# Designing a nanobody against the ParE toxin

A glutamate on a helix of the ParE toxin is the landmark of this binding site, with charged and polar nanobody side chains gathered around it. The target is the ParE of a type II toxin-antitoxin system, parDE, from Bacillota, and the binder is a 119-residue nanobody (VHH). All structures and binding outcomes here are computed, with a model judging predicted interfaces, and none has been measured.

Target sequence: MRIEISRQAEKDLAKIEMPIRKRIIKELLDLENSLAGKDIKKLKGEIDRWRLRVGDYHIIMTIDQDKVIILVLHIGHRREIYR

Starting nanobody: QVQLVESGGGLVQAGGTLKLSCAASGSISSMELLAWYRQAPGKQRELVASIWDGGRTNYADSVKGRFTISKDNAENTLYLRMNSLKPEDTAVYYCKAYEVIGARVLHYWGQGTQVTVSS

Modelled complex:
């Protein structure tokens, strides 16, 4: 499984301070090893949208059904990503 | 740009040992994660083993206890020691590196080295 980070997600990450930014990036890279044990939920009412939680942050992503690519769409604080 | 070149592949009998090397054209100490992947004929490329910059390792269940990933930052080289080889281990083995620069993750792949395990 390969992780791709969108331009929007890169912008979101750049606004997050160290060490939290590094922790989020490491958790994203670890998804290439396994999805098991990660706080991942499929978002209700949206097609191919998944949320990974790392601390107070939510990562919105798509998972290719061929299991080749996870695309990270955007990252935000849980209070900013309730819609 | 970092280039990765694998070596050490070849033909070996079942039960044998091989050690793969992946030489980087730049510093691997800046790589957040380094990995070995493999691709058997007609199959998708799969993760074999990975090593984090801090030394934590991960292995596919199929190779646990038989394979060892390691790295040498001074030599800019990633290794995979393969013991107790089986015909099922026959594949092209690829080196991969992940470099994190700020909020960006850069991906580098090697060209691959063939490992063939005869029964």

Residues are numbered sequentially along each chain, without an antibody numbering scheme. The landmark is target E32, which in the starting model forms a salt bridge with binder K96 and hydrogen bonds with binder Y37 and Y98. Nearby, target I25 and L29 offer a hydrophobic surface to CDR3, while CDR2 lies against target K26, L29, D30 and N33. The nanobody has an E32 of its own, in CDR1, which pairs with target K22 and K26.

Each variant is made from the running best and compared with it.

## 1. V100Y

The CDR3 substitution V100Y is predicted to be very harmful. Binder V100 rests against target I25, a match between two branched hydrocarbon side chains. With tyrosine there, the model finds no convincing arrangement of the complex. A plausible reading is that the space beside this helix suits a compact group and cannot take a large ring with a polar tip. The starting design remains the running best.

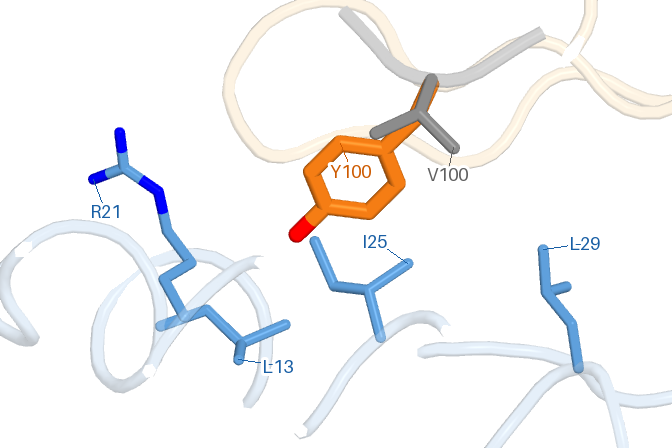
V100Y is laid onto the earlier design's pose near target L13, R21, I25 and L29, with the old side chain in gray, the new one in orange and target residues in blue. Here and below, any dashes link polar atoms that lie close in one sampled model; the text follows the consensus of the predictions, so the two can differ.

## 2. G102D+R104E

With G102D+R104E, both in CDR3, the nanobody is a far poorer predicted binder. Binder G102 only grazes target R21 and I25, and binder R104 makes marginal contact with target E10. The variant has no reliable bound model. It puts two acids in the loop, one near a target glutamate, and also removes the backbone freedom of a glycine. Either substitution could be responsible, and neither is kept.

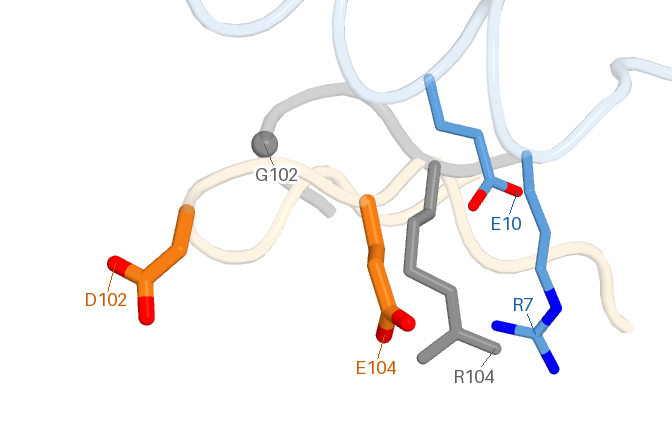
G102D+R104E is shown with target R7 and E10.

## 3. R104E

R104E alone is also predicted to do severe harm. Although the arginine touches target E10 only lightly, reversing its charge leaves the model unable to place the nanobody with confidence. Repulsion between the two glutamates is a likely cause. This substitution is enough to account for the previous result, so the effect of G102D remains unknown. Arginine stays.

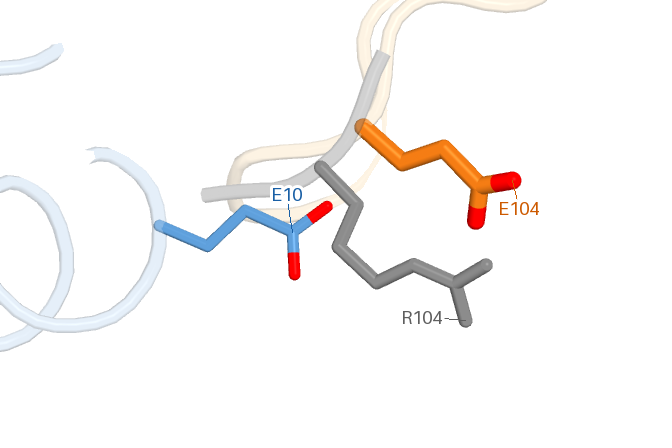
R104E is shown beside target E10.

## 4. W52F

In CDR2, W52F gives a much poorer predicted binder. The tryptophan lies across target K26, L29 and D30, covering a stretch of helix with its broad indole ring. Phenylalanine is also aromatic, yet it yields no dependable complex. Its smaller ring probably covers too little of this surface, a reminder that a conservative substitution can still remove something important. W52 is retained.

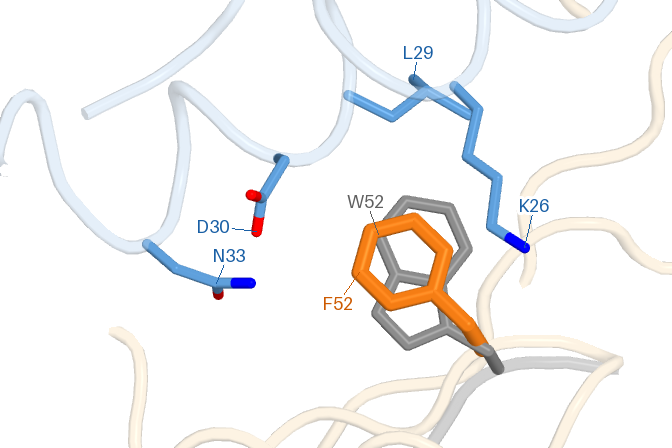
W52F is shown with target K26, L29, D30 and N33.

## 5. A103H

The model predicts that A103H, in CDR3, is strongly harmful. The methyl group of binder A103 sits against target L13 and A14, and with histidine no trustworthy binding position emerges. Contact through so short a side chain means that the loop runs close to the target helix, where a bulky, polar imidazole probably has no room. The starting design is still the running best.

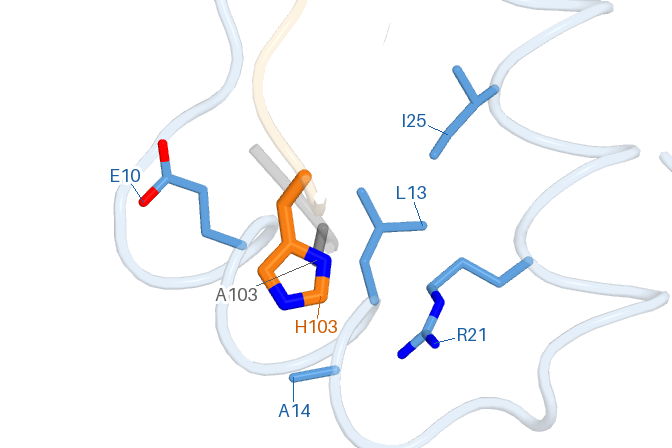
A103H is shown among target E10, L13, A14, R21 and I25.

## 6. H107Q

H107Q, late in CDR3, is predicted to be helpful. The histidine only brushes target I3 and E32, whereas the glutamine forms a hydrogen bond to the backbone of I3. That residue lies in a strand, where exposed backbone groups can accept a polar partner. The flexible amide seems to reach them better than the ring does, giving a loosely engaged position a definite contact. This variant becomes the running best.

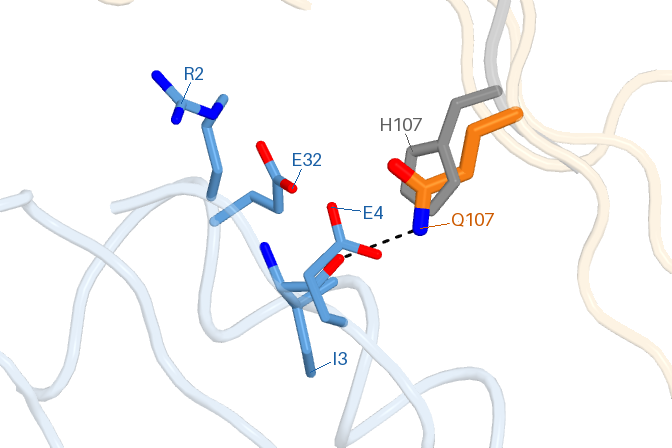
H107Q is shown with target R2, I3, E4 and E32.

## 7. N58Q+Q107F

Combining N58Q in CDR2 with Q107F in CDR3 produces a better predicted binder. Binder N58 lies against target N33; glutamine, one methylene longer, keeps that contact and adds a hydrogen bond to target D30. At position 107, phenylalanine gives up the backbone hydrogen bond and instead makes a hydrophobic contact with target I3.

Other contacts shift too. Binder Y37 gains a hydrogen bond to the backbone of target M1, and binder R104 settles against target E10. Meanwhile, binder E32 loses contact with target L29, and binder S50 loses its hydrogen bond to target N33. The gain cannot be assigned to either substitution alone, and both pass into the new running best.

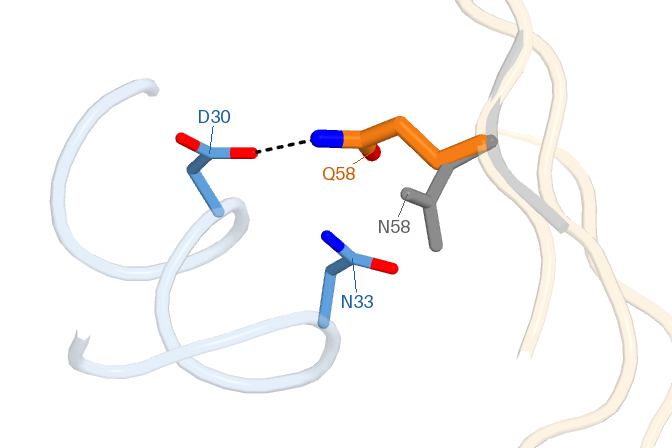
N58Q is shown with target D30 and N33.

## 8. G102T

G102T is predicted to be highly harmful. Binder G102 has only slight contact with target R21 and I25, so the contacts do little to explain why the threonine variant has no well-defined complex. One possibility is that the CDR3 turn needs backbone angles that are easy for glycine and difficult for residues with side chains. The running best keeps its glycine.

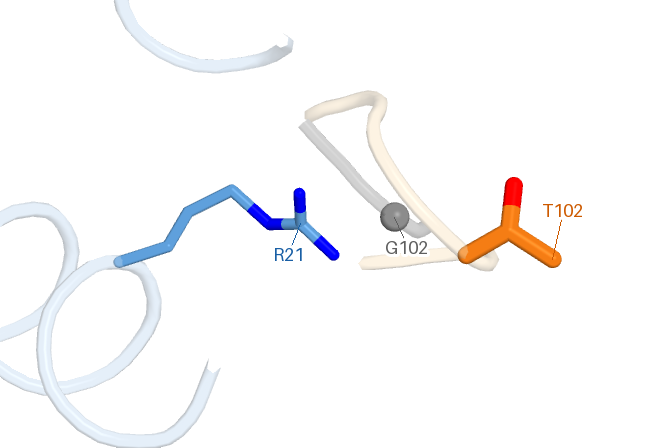
G102T is laid onto the earlier design's pose beside target R21.

## 9. R56Q

The CDR2 variant R56Q is a far poorer predicted binder. In the running best, binder R56 forms a salt bridge with target D30. Glutamine can donate hydrogen bonds, but it is shorter and uncharged, and the model no longer settles on a bound arrangement. This suggests that the aspartate is best served by a positive partner with enough reach. R56 is kept.

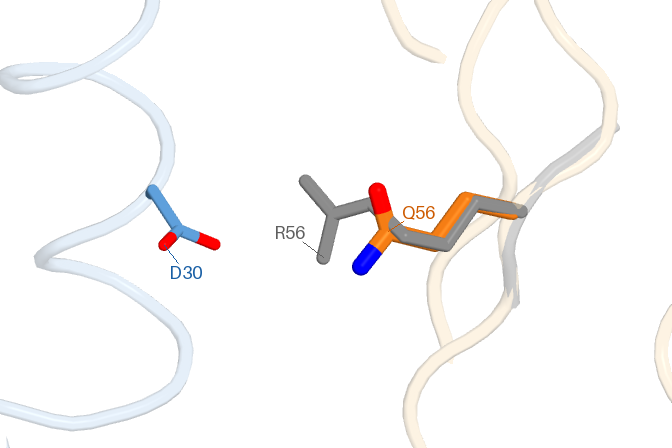
R56Q is laid onto the earlier design's pose beside target D30.

## 10. R104K

R104K is predicted to be harmless, leaving binding about the same. In the running best, binder R104 both lies against target E10 and forms a salt bridge with it. Lysine preserves the side-by-side contact, although the modelled salt bridge disappears. That exact pairing therefore seems dispensable when a long, positive side chain remains nearby. With no gain, the running best keeps arginine.

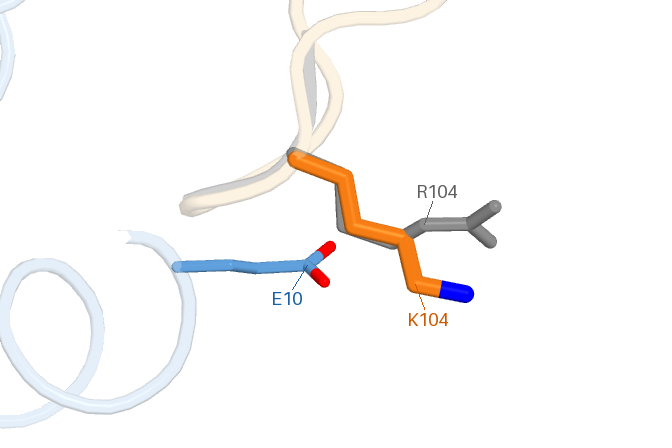
R104K is shown beside target E10.

## 11. R56G+G102S

Together, R56G+G102S are predicted to be very harmful. Glycine at binder position 56 removes the side chain that pairs with target D30, while serine at 102 adds one where the loop skims target R21 and I25. No credible complex is found. Both positions have already proved sensitive to other substitutions, so the loss cannot be pinned on one of them. Neither substitution is carried forward.

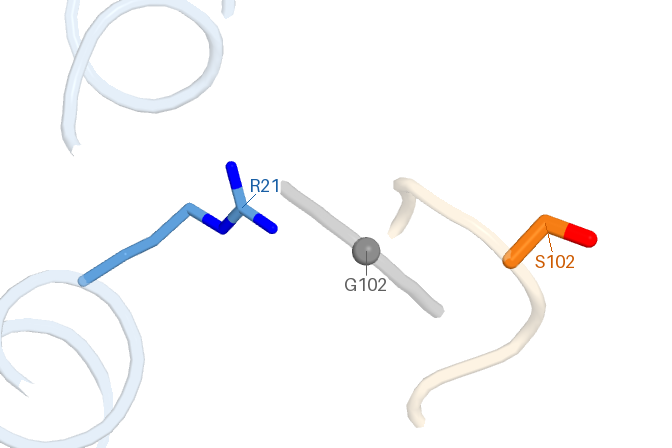
G102S is laid onto the earlier design's pose beside target R21.

## 12. R104A

R104A makes the nanobody a much poorer predicted binder. Alanine lacks both the charge that attracts target E10 and the long chain that rests against it, and the binding position becomes uncertain. Because alanine is neutral, the result suggests that avoiding repulsion is not enough: arginine and lysine appear to contribute something of their own. The running best is unchanged.

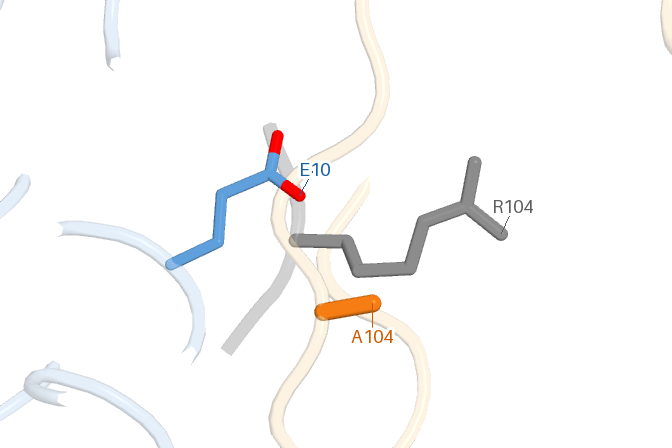
R104A is shown beside target E10.

## 13. K96E+V100M

A large loss of binding is predicted for the CDR3 pair K96E+V100M. Binder K96 forms a salt bridge with target E32, and binder V100 contacts target I25; the variant cannot be placed reliably. The charge reversal would set an acid against the target glutamate, while the longer methionine might crowd the helix, as tyrosine may have done. Their effects are not separated, and both are discarded.

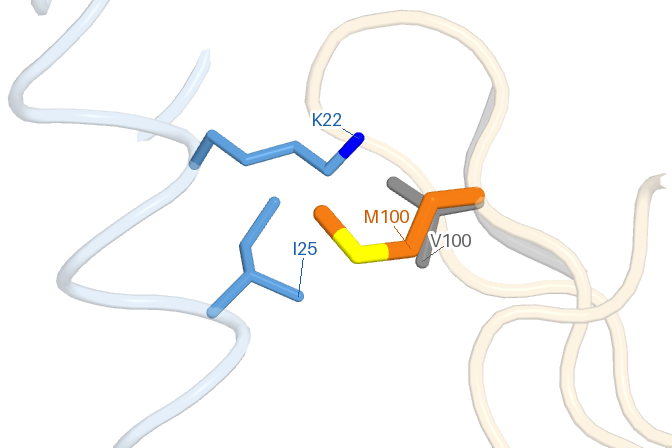
V100M is laid onto the earlier design's pose near target K22 and I25.

## 14. R104N

Position 104 takes a small amide in R104N, which is predicted to be severely harmful. The arginine's close contact and salt bridge with target E10 give way to a complex that the model cannot define. Polarity alone appears insufficient. Of the replacements tried here, only lysine is tolerated, which points to length, positive charge or both. Arginine again stays.

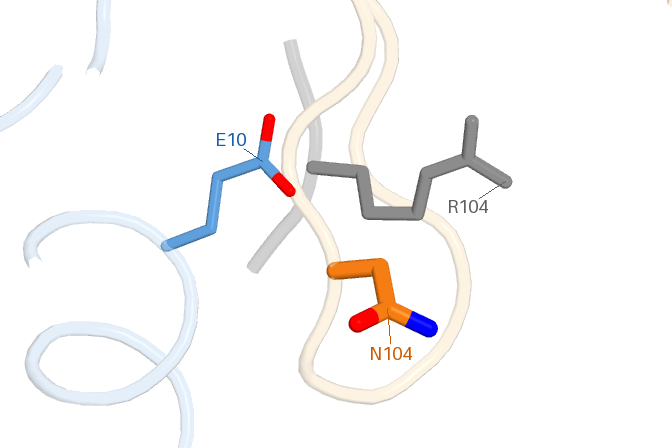
R104N is shown beside target E10.

## 15. Y98R

Y98R, in CDR3, yields a far poorer predicted binder. The tyrosine lies against target L29 and E32 and hydrogen bonds to the glutamate. Arginine could in principle pair with that acid, but no convincing complex results. The likely explanation is that this position needs the ring's hydrophobic face against L29 as well as a polar tip. Y98 is retained.

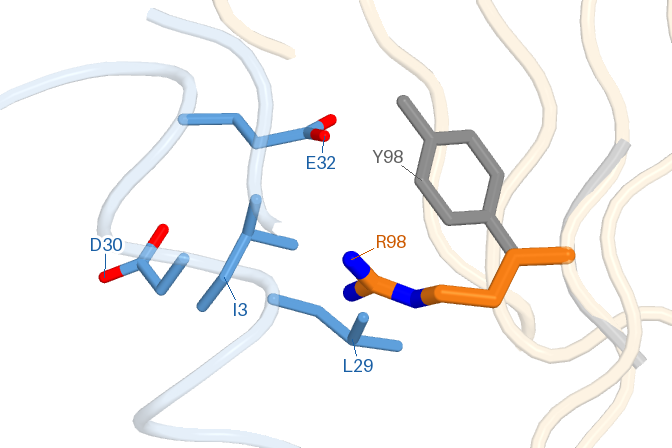
Y98R is shown with target I3, L29, D30 and E32.

## 16. L33K

The CDR1 substitution L33K is predicted to be helpful. Binder L33 scarcely reaches target L29. Lysine forms a salt bridge with target E32 and hydrogen bonds to the side of the site formed by target N33 and the L29 backbone. Elsewhere, binder E32 regains contact with target L29 and binder S50 recovers its hydrogen bond to target N33, while binder W52 loses contact with target K26.

Unlike Y98R, this substitution brings a positive charge to the target glutamate from a position that previously contributes little, which may explain the difference. It becomes the running best.

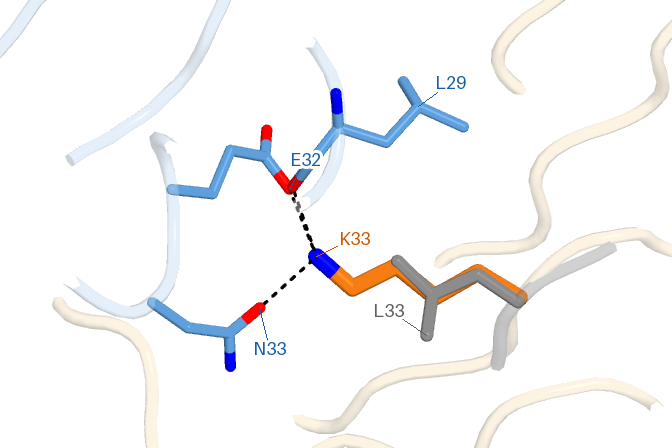
L33K is shown with target L29, E32 and N33.

## The resulting design

The best design overall carries L33K+N58Q+H107F relative to the start. It is a far better predicted binder than the starting nanobody, and its interface is modelled with confidence.

Final sequence: QVQLVESGGGLVQAGGTLKLSCAASGSISSMEKLAWYRQAPGKQRELVASIWDGGRTQYADSVKGRFTISKDNAENTLYLRMNSLKPEDTAVYYCKAYEVIGARVLFYWGQGTQVTVSS

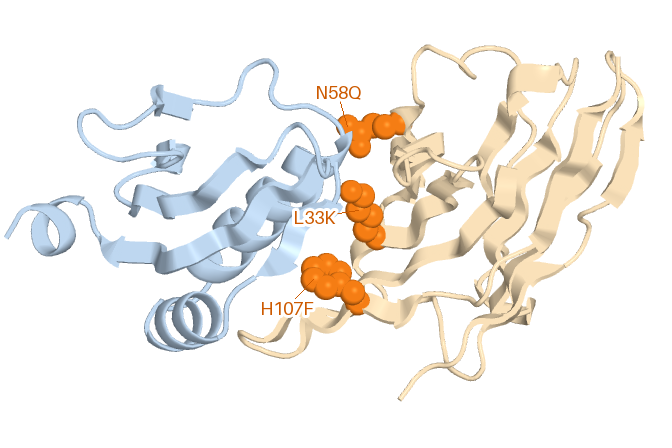
The whole final complex is shown with the target in pale blue, the binder in pale orange and the side chains that differ from the start as orange spheres.

## What this target wants from a binder

The predictions favor positive side chains facing the target's acids: binder K33 and K96 at target E32, binder R56 at target D30, and arginine or lysine at binder 104 beside target E10. Hydrogen bonds surround these pairs, from binder Y37 and Y98 to target E32, and from binder K33, S50 and Q58 to target N33. Binder E32 supplies the opposite charge for target K22 and K26.

The favored nonpolar contacts are matched in size. Broad rings at binder W52 and Y98 cover target L29, while compact V100 fits target I25 and A103 fits target L13 and A14. Binder 107 does better with glutamine than histidine beside target I3, and carries phenylalanine in the best design, a choice tested only alongside N58Q.

The predictions argue against shrinking W52, replacing the Y98 ring with a charge, putting bulky rings at 100 or 103, giving up glycine at 102, or removing the positive charge at 56 or 104. They favor keeping the established contacts and building new ones from lightly engaged positions such as 33 and 107, with the caution from 102 and 104 that a light contact does not always mark a position free to change.